# Designing a nanobody against a Kurthia universal stress protein

The target is a universal stress protein from Kurthia: MYKNIIIAMDGSENAKKALDRAVVLAKMNKAKLYIVNIIDTRTWANIEAHNAEKLQQEAEVFSKSLMDSYNEAELADIEDVNIIVEAGSPRTMITHEISRRVNADLIICGASGLSKTARFLLGSVSENIVRTAECDVLVIRHQ

The starting nanobody, numbered sequentially along its chain: QVQLQESGGGLVQAGGSLRLSCAASGNIFRYNSMGWYRQAPGKEREFVAAITSTGKIKYADSVKGRFTISRDNAKNTVYLQMNSLKPEDTAVYYCASGGPLYWGQGTQVTVSS

The predicted pose of the binder on its target:
């Protein structure tokens, strides 16, 4: 059914639960899975070539931690797994730039971002994904 | 930024061999699939070979048995060994990461008869 699945990571504790669900769905569909972490540059003082090393270091830490959390058998039935760490605006990059580039047919995101108490509220990135995505969206609720 | 840089292209006689290399920068190599695509003049870019971060390999039917993809994680480099080259293999060869996500600038391979 789904062949190109994006899982939007936000760095929260709930992101791992959403990722686990995305892995299961990708296995069931034998889909390509794109694990996307957009580092929001609005929180950085400067995003120049000199900060490229910082982005690379953050990307390496994120990617190693994520891949160490899965064994080979857990990923074996997925057509392909790719980790994307880029600086930019999460709002537009996930739903337009990356989604179109990979021909995404499903975007998976969490219901609440970095707030532990907002289980009935979408985070701003997830809300934007639901509103503007050009493909199906699955929102993973914690609880 | 993600950067992919190909090398190893050139002119070779039919039946010959070339080895293409693609050096990847930053965070993309160890955790992403790497692959090769090619584009002949007047044609659409087509898939050639891919290797995942876990070592799963796929080839286009037109090159299976003649081309070999491999990766060296210590050097952040993916290779395409091209044997038994034919004139129809003439194209610009592009390194790619994550399938269609990131592209190199391409290296020309020309196979003369």
């Amino acid at each position: 059914m789904y062949k190109n699945i994006i899982i939007a990571m936000d760095g929260s504790e709930n992101a791992k639960k959403a990722l686990d669900r995305a892995v299961v769905l990708a296995k069931m569909n034998k889909a390509k899975l794109y694990i996307v972490n957009i580092i929001d540059t609005r929180t950085w003082a400067n995003i120049e070539a000199h900060n490229a090393e910082k982005l690379q270091q953050e990307a390496e830490v994120f990617s190693k931690s994520l891949m160490d959390s899965y064994n080979e058998a857990e990923l074996a039935d997925i057509e392909d797994v790719n980790i994307i760490v880029e600086a930019g605006s999460p709002r537009t990059m996930i739903t337009h730039e990356i989604s179109r580039r990979v021909n995404a047919d499903l975007i998976i995101c969490g219901a609440s971002g970095l707030s532990k108490t907002a289980r009935f509220l979408l985070g701003s990135v997830s809300e934007n994904i639901v509103r503007t995505a050009e493909c199906d969206v699955l929102v993973i609720r914690h609880q | 930024q993600v950067q992919l840089q190909e090398s190893g292209g050139g002119l070779v006689q039919a039946g010959g061999s070339l080895r293409l290399s693609c050096a990847a920068s930053g965070n993309i190599f160890r955790y992403n699939s790497m692959g090769w695509y090619r584009q002949a003049p007047g044609k659409e870019r087509e898939f050639v070979a891919a290797i995942t971060s876990t070592g799963k390999i796929k080839y286009a039917d037109s090159v299976k048995g003649r081309f070999t993809i491999s990766r060296d994680n210590a050097k952040n480099t993916v290779y395409l060994q091209m044997n038994s080259l034919k004139p129809e293999d003439t194209a610009v060869y592009y390194c790619a990461s994550g399938g269609p996500l990131y592209w190199g600038q391409g290296t020309q391979v020309t196979v003369s008869s």

All structures and outcomes here are a model's predictions, plausible but untested by experiment.

## 1. K56R

Problem: The binder's K56, in CDR2, hydrogen-bonds to the target backbone at A76 and I78. What does arginine do here?

Solution: The change is predicted to be tolerated, with no gain, so the starting design remains the incumbent. R56 bonds to the backbone of target I78 and E79, and binder K58 gains a salt bridge with E79. Either long, basic side chain seems able to reach this loop.

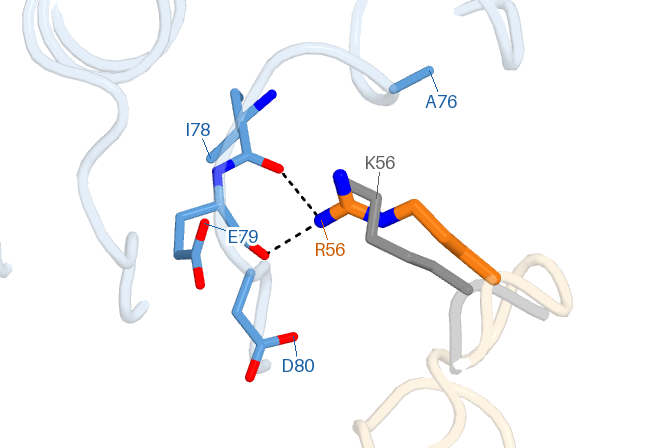
K56R near target A76, I78, E79 and D80, with the old side chain gray, the new one orange and target residues blue. These views use one predicted model apiece and draw its polar contacts as dashes; the text follows the consensus of the predictions, so the two can differ.

## 2. Y31S

Problem: In CDR1, Y31 hydrogen-bonds to target E60 and rests against S63, K64, M67 and I83. Can serine stand in?

Solution: This variant is far inferior by the score. The model cannot place it confidently. Serine keeps a hydroxyl, but probably lacks the reach and surface to span the target's helix and strand.

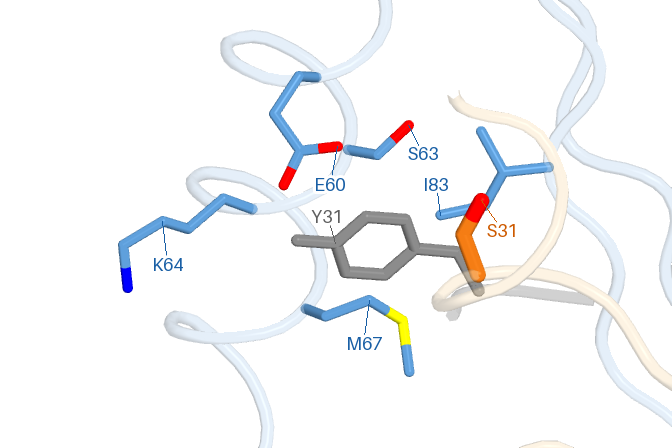
Y31S laid onto the earlier pose, with target E60, K64, M67 and I83.

## 3. N32L

Problem: N32, also in CDR1, lies against target N82 and hydrogen-bonds to the backbone of I83. How does leucine fare?

Solution: The change is predicted to be severely damaging. No reliable pose emerges. Leucine is close to asparagine in size, but its side chain cannot hydrogen-bond, which likely matters beside an exposed strand backbone.

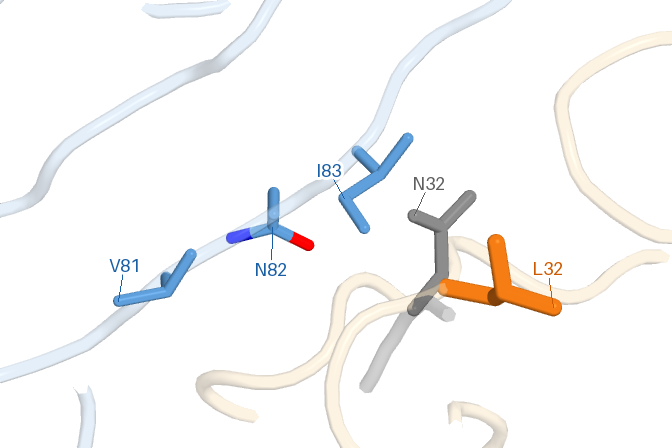
N32L beside target V81, N82 and I83.

## 4. Y31Q

Problem: Can glutamine take over Y31's bond to target E60 and its packing around K64, M67 and I83?

Solution: The variant is predicted to bind much more weakly. Its placement is uncertain. Glutamine is longer than serine and can hydrogen-bond, so the missing ingredient may be tyrosine's broad, rigid ring.

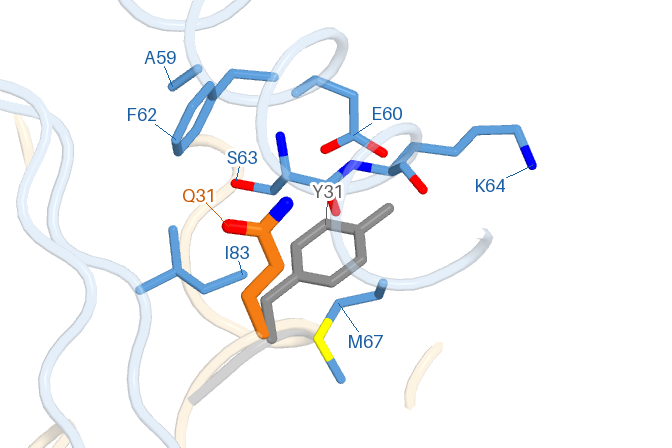
Y31Q laid onto the earlier pose, with target E60, K64, M67 and I83.

## 5. N32D

Problem: Aspartate has nearly asparagine's shape. Can it replace N32 against target N82 and the I83 backbone?

Solution: By the score, this variant is inferior. It has no dependable pose. Aspartate replaces the amide's hydrogen-bond donor with a negative charge, probably a poor match for a strand that also carries the target's D80.

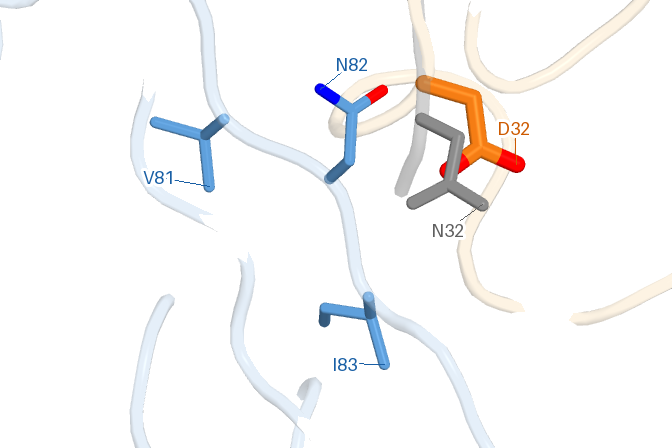
N32D beside target V81, N82 and I83.

## 6. N32V

Problem: What if compact, branched valine takes N32's place against target N82 and I83?

Solution: The change is predicted to be highly damaging, and the starting design is still the incumbent. The model settles on no convincing arrangement. Like leucine, valine offers no polar side chain, suggesting again that the amide matters.

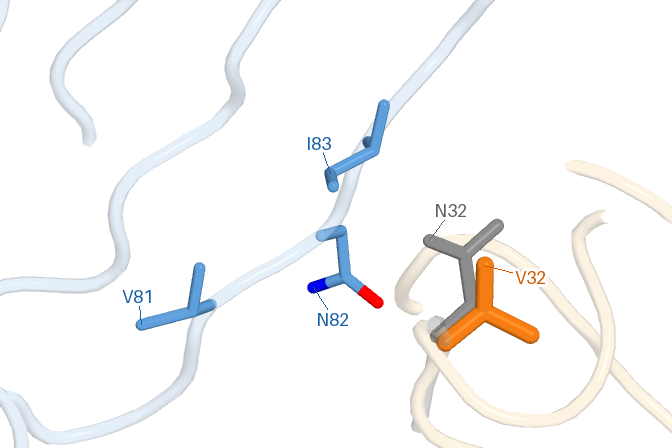
N32V laid onto the earlier pose, with target V81, N82 and I83.

## 7. P100G

Problem: P100, in CDR3, only grazes target Y34, R101 and V102. What happens with glycine?

Solution: This variant is superior by the score and becomes the incumbent. G100 makes no lasting contact. Elsewhere, binder S53 bonds to the target's V81 backbone and K58 pairs with E79, while binder N27 and Y102 lose their packing on A59 and E86. Removing proline's constraint may let the nanobody settle differently.

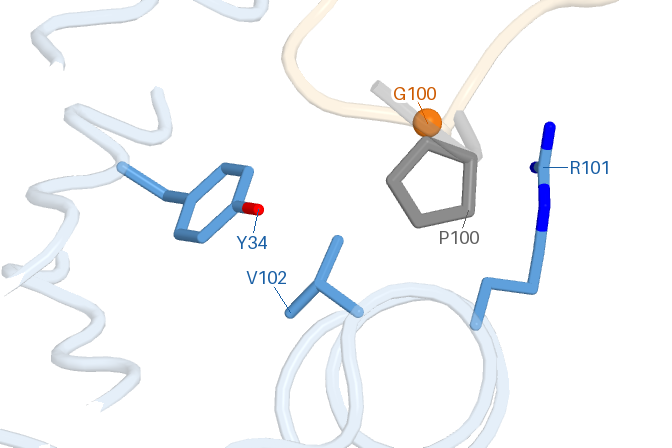
P100G near target Y34, R101 and V102.

## 8. S53Y

Problem: In CDR2, S53 now hydrogen-bonds to the backbone of target V81. Is there room for tyrosine?

Solution: The score is about level, so the incumbent stays. Y53 gives up that bond and leans on target M67. Binder Y102 regains its packing on E86, while I28 leaves target A59. The gains and losses appear to cancel.

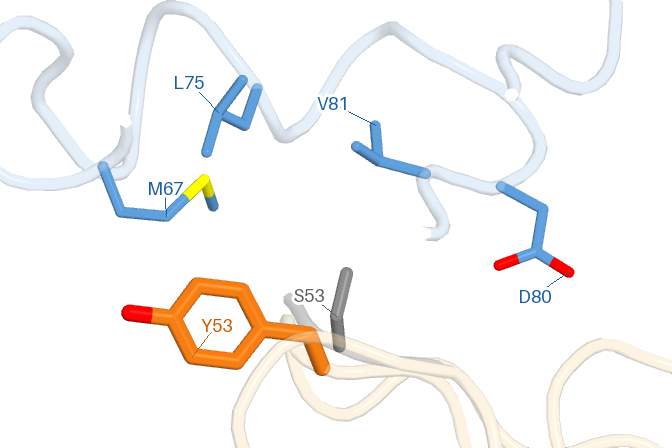
S53Y among target M67, L75, D80 and V81.

## 9. N32D

Problem: With G100 in place, N32 nestles against target N82 and I83 and still bonds to the I83 backbone. How does aspartate do in this setting?

Solution: Binding is predicted to be far weaker. Once more the pose is unresolved, consistent with a need for a neutral amide on either background.

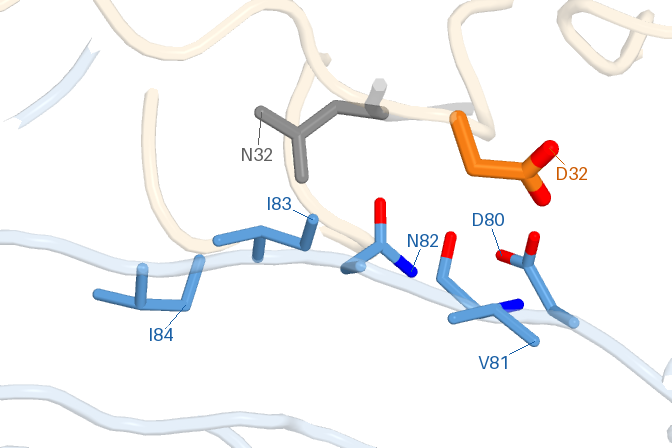
N32D laid onto the earlier pose, with the target stretch from D80 to I84.

## 10. L101M

Problem: The binder's L101, in CDR3, touches target I84 and R101, and its backbone hydrogen-bonds to that arginine. What does methionine offer?

Solution: The change is predicted to be advantageous and is carried forward. M101 keeps those contacts and also reaches target I98 and V102. Its longer, unbranched side chain probably fits deeper into this largely hydrophobic patch between strand and helix.

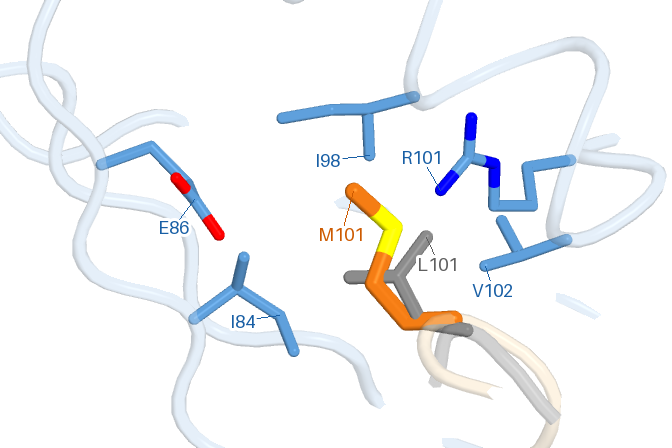
L101M among target I84, I98, R101 and V102.

## 11. N27I

Problem: N27, in CDR1, now sits against target Q56 and E60. What follows if it becomes isoleucine?

Solution: The variant is predicted to bind more tightly and is the new incumbent. I27 bonds to target Q56 only through its own backbone. Binder Y31 gains a backbone-to-backbone bond with I83, and G98 takes over G99's bond to target Y34. G99 also loses its bond to N82, and M101 its bond to target R101. Any benefit seems indirect, since the new side chain shows no packing.

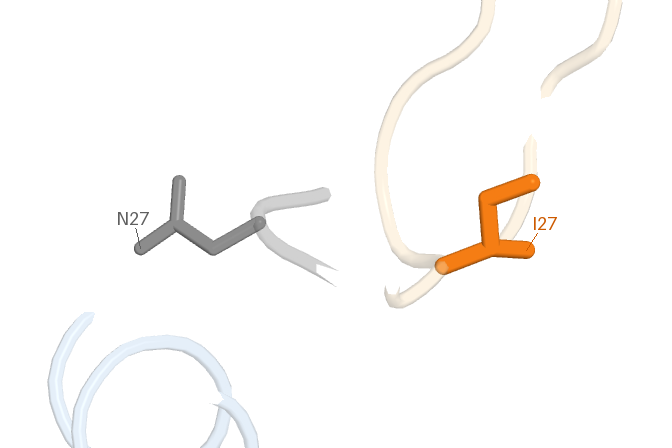
N27I with the old binder laid onto the new pose and no target residue close enough to draw.

## 12. T52S

Problem: T52, in CDR2, rests on target D80. Does its methyl group matter, or will serine do?

Solution: Serine is predicted to be tolerated, leaving the incumbent in place. S52 only brushes D80, which suggests that this packing contributes little.

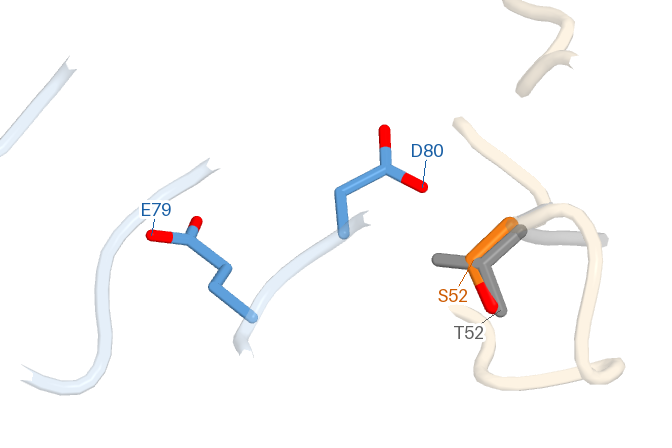
T52S beside target E79 and D80.

## 13. T52P

Problem: How does rigid proline compare with T52 against target D80?

Solution: The score hardly moves, and threonine is retained. P52 still touches D80, and binder S53 gains hydrogen bonds to it, but K56 lets go of the target backbone at A76 and I78. CDR2 apparently swaps one set of polar contacts for a comparable one.

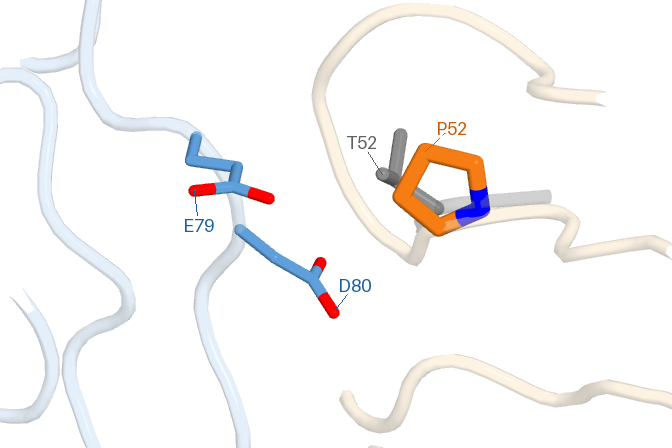
T52P beside target E79 and D80.

## 14. Y102I

Problem: Y102, in CDR3, both lies against target E86 and hydrogen-bonds to it. Can isoleucine serve?

Solution: The change is predicted to be damaging and is dropped. I102 finds no stable contact, binder M101 slips off target I84 and I98, and G98 loses its bond to Y34. Tyrosine's hold on the glutamate may steady the whole loop.

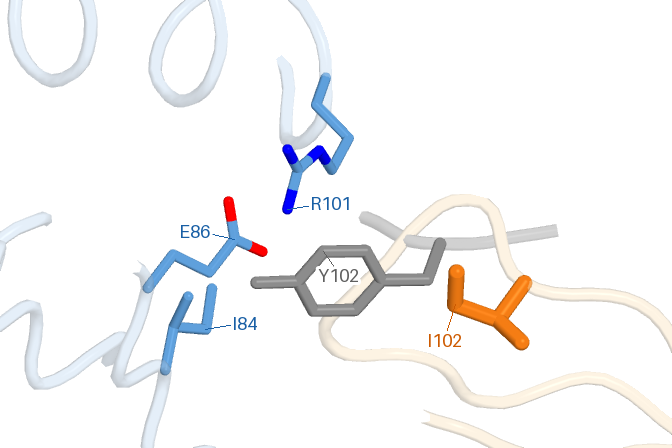
Y102I near target I84, E86 and R101.

## 15. G100I

Problem: The binder's G100 scarcely meets target R101. What does a bulky isoleucine do in its place?

Solution: Superior by the score, this variant becomes the incumbent. I100 is just as marginal a contact, but CDR1 shifts: I28 moves from target A59 to K64, R30 forms a salt bridge with E72, and Y31 leaves S63 and bonds to the M67 backbone. I27 loses its bond to target Q56. Local contacts do not explain the gain, though glycine's flexibility is evidently not required.

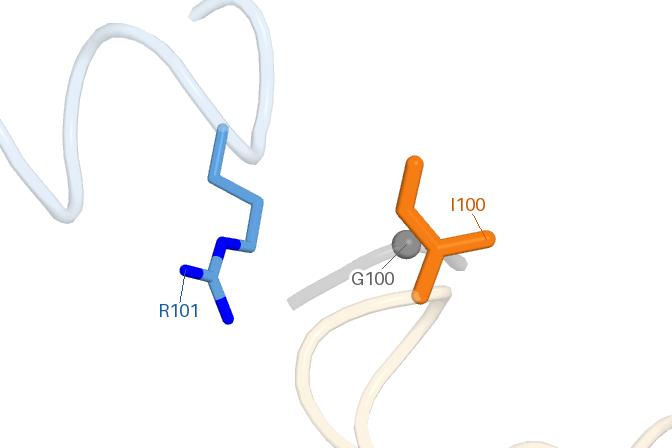
G100I near target R101.

## 16. Y31M

Problem: Y31 now packs against target K64, M67, V81 and I83, and hydrogen-bonds to D68 and the backbones of M67 and I83. Can methionine fill this space?

Solution: The variant is far inferior by the score. M31 still touches M67 and I83 and keeps the backbone pairing, but loses the rest. Binder I28, T52 and S53 also lose contacts, although K56 regains the target's I78 backbone. With serine and glutamine, this suggests that the site needs tyrosine's combination of ring and hydroxyl.

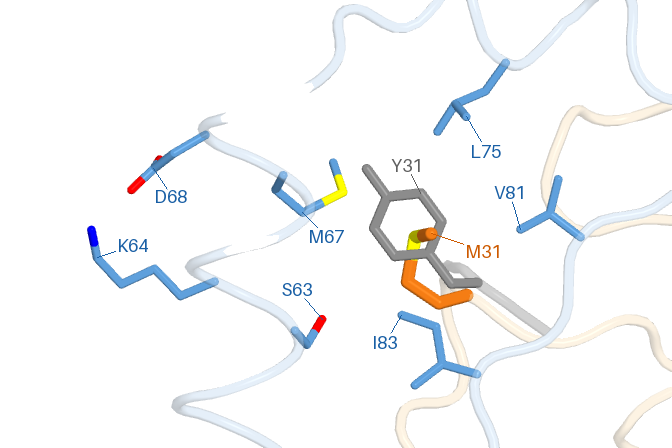
Y31M among target K64, M67, D68, V81 and I83.

## What this target wants

The best design carries N27I, P100I (by way of glycine) and L101M. It is far superior to the start by the score, and its interface is confidently predicted.

Final sequence: QVQLQESGGGLVQAGGSLRLSCAASGIIFRYNSMGWYRQAPGKEREFVAAITSTGKIKYADSVKGRFTISRDNAKNTVYLQMNSLKPEDTAVYYCASGGIMYWGQGTQVTVSS

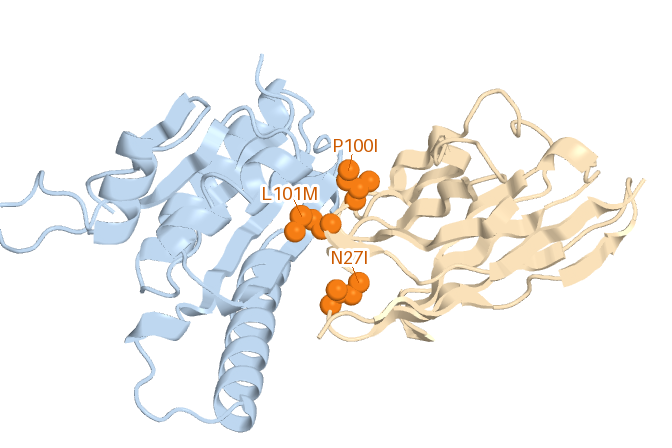
The final complex, with the target pale blue, the binder pale orange and side chains that differ from the start as orange spheres.

The predictions favor a binder that grips the target strand from D80 to E86 and the helices beside it. In CDR1, they favor tyrosine at 31, spanning target M67 and I83 and bonding to D68, and asparagine at 32, bonding to the I83 backbone. Binder I28, R30 and S33 add packing on the helix, a salt bridge with E72, and hydrogen bonds to D80 and N82, respectively, though none was varied.

In CDR3, they favor a long, flexible hydrophobic residue at 101, with methionine reaching target I84, I98 and V102, and tyrosine at 102 to hold E86. Isoleucine is preferred at 27 and 100, probably for indirect reasons. CDR2 makes mostly polar contacts from target A76 to V81 and accepts the substitutions tried at 52, 53 and 56.

The changes to avoid, by these predictions, are non-aromatic residues at binder position 31, hydrophobic or acidic ones at 32, and isoleucine at 102.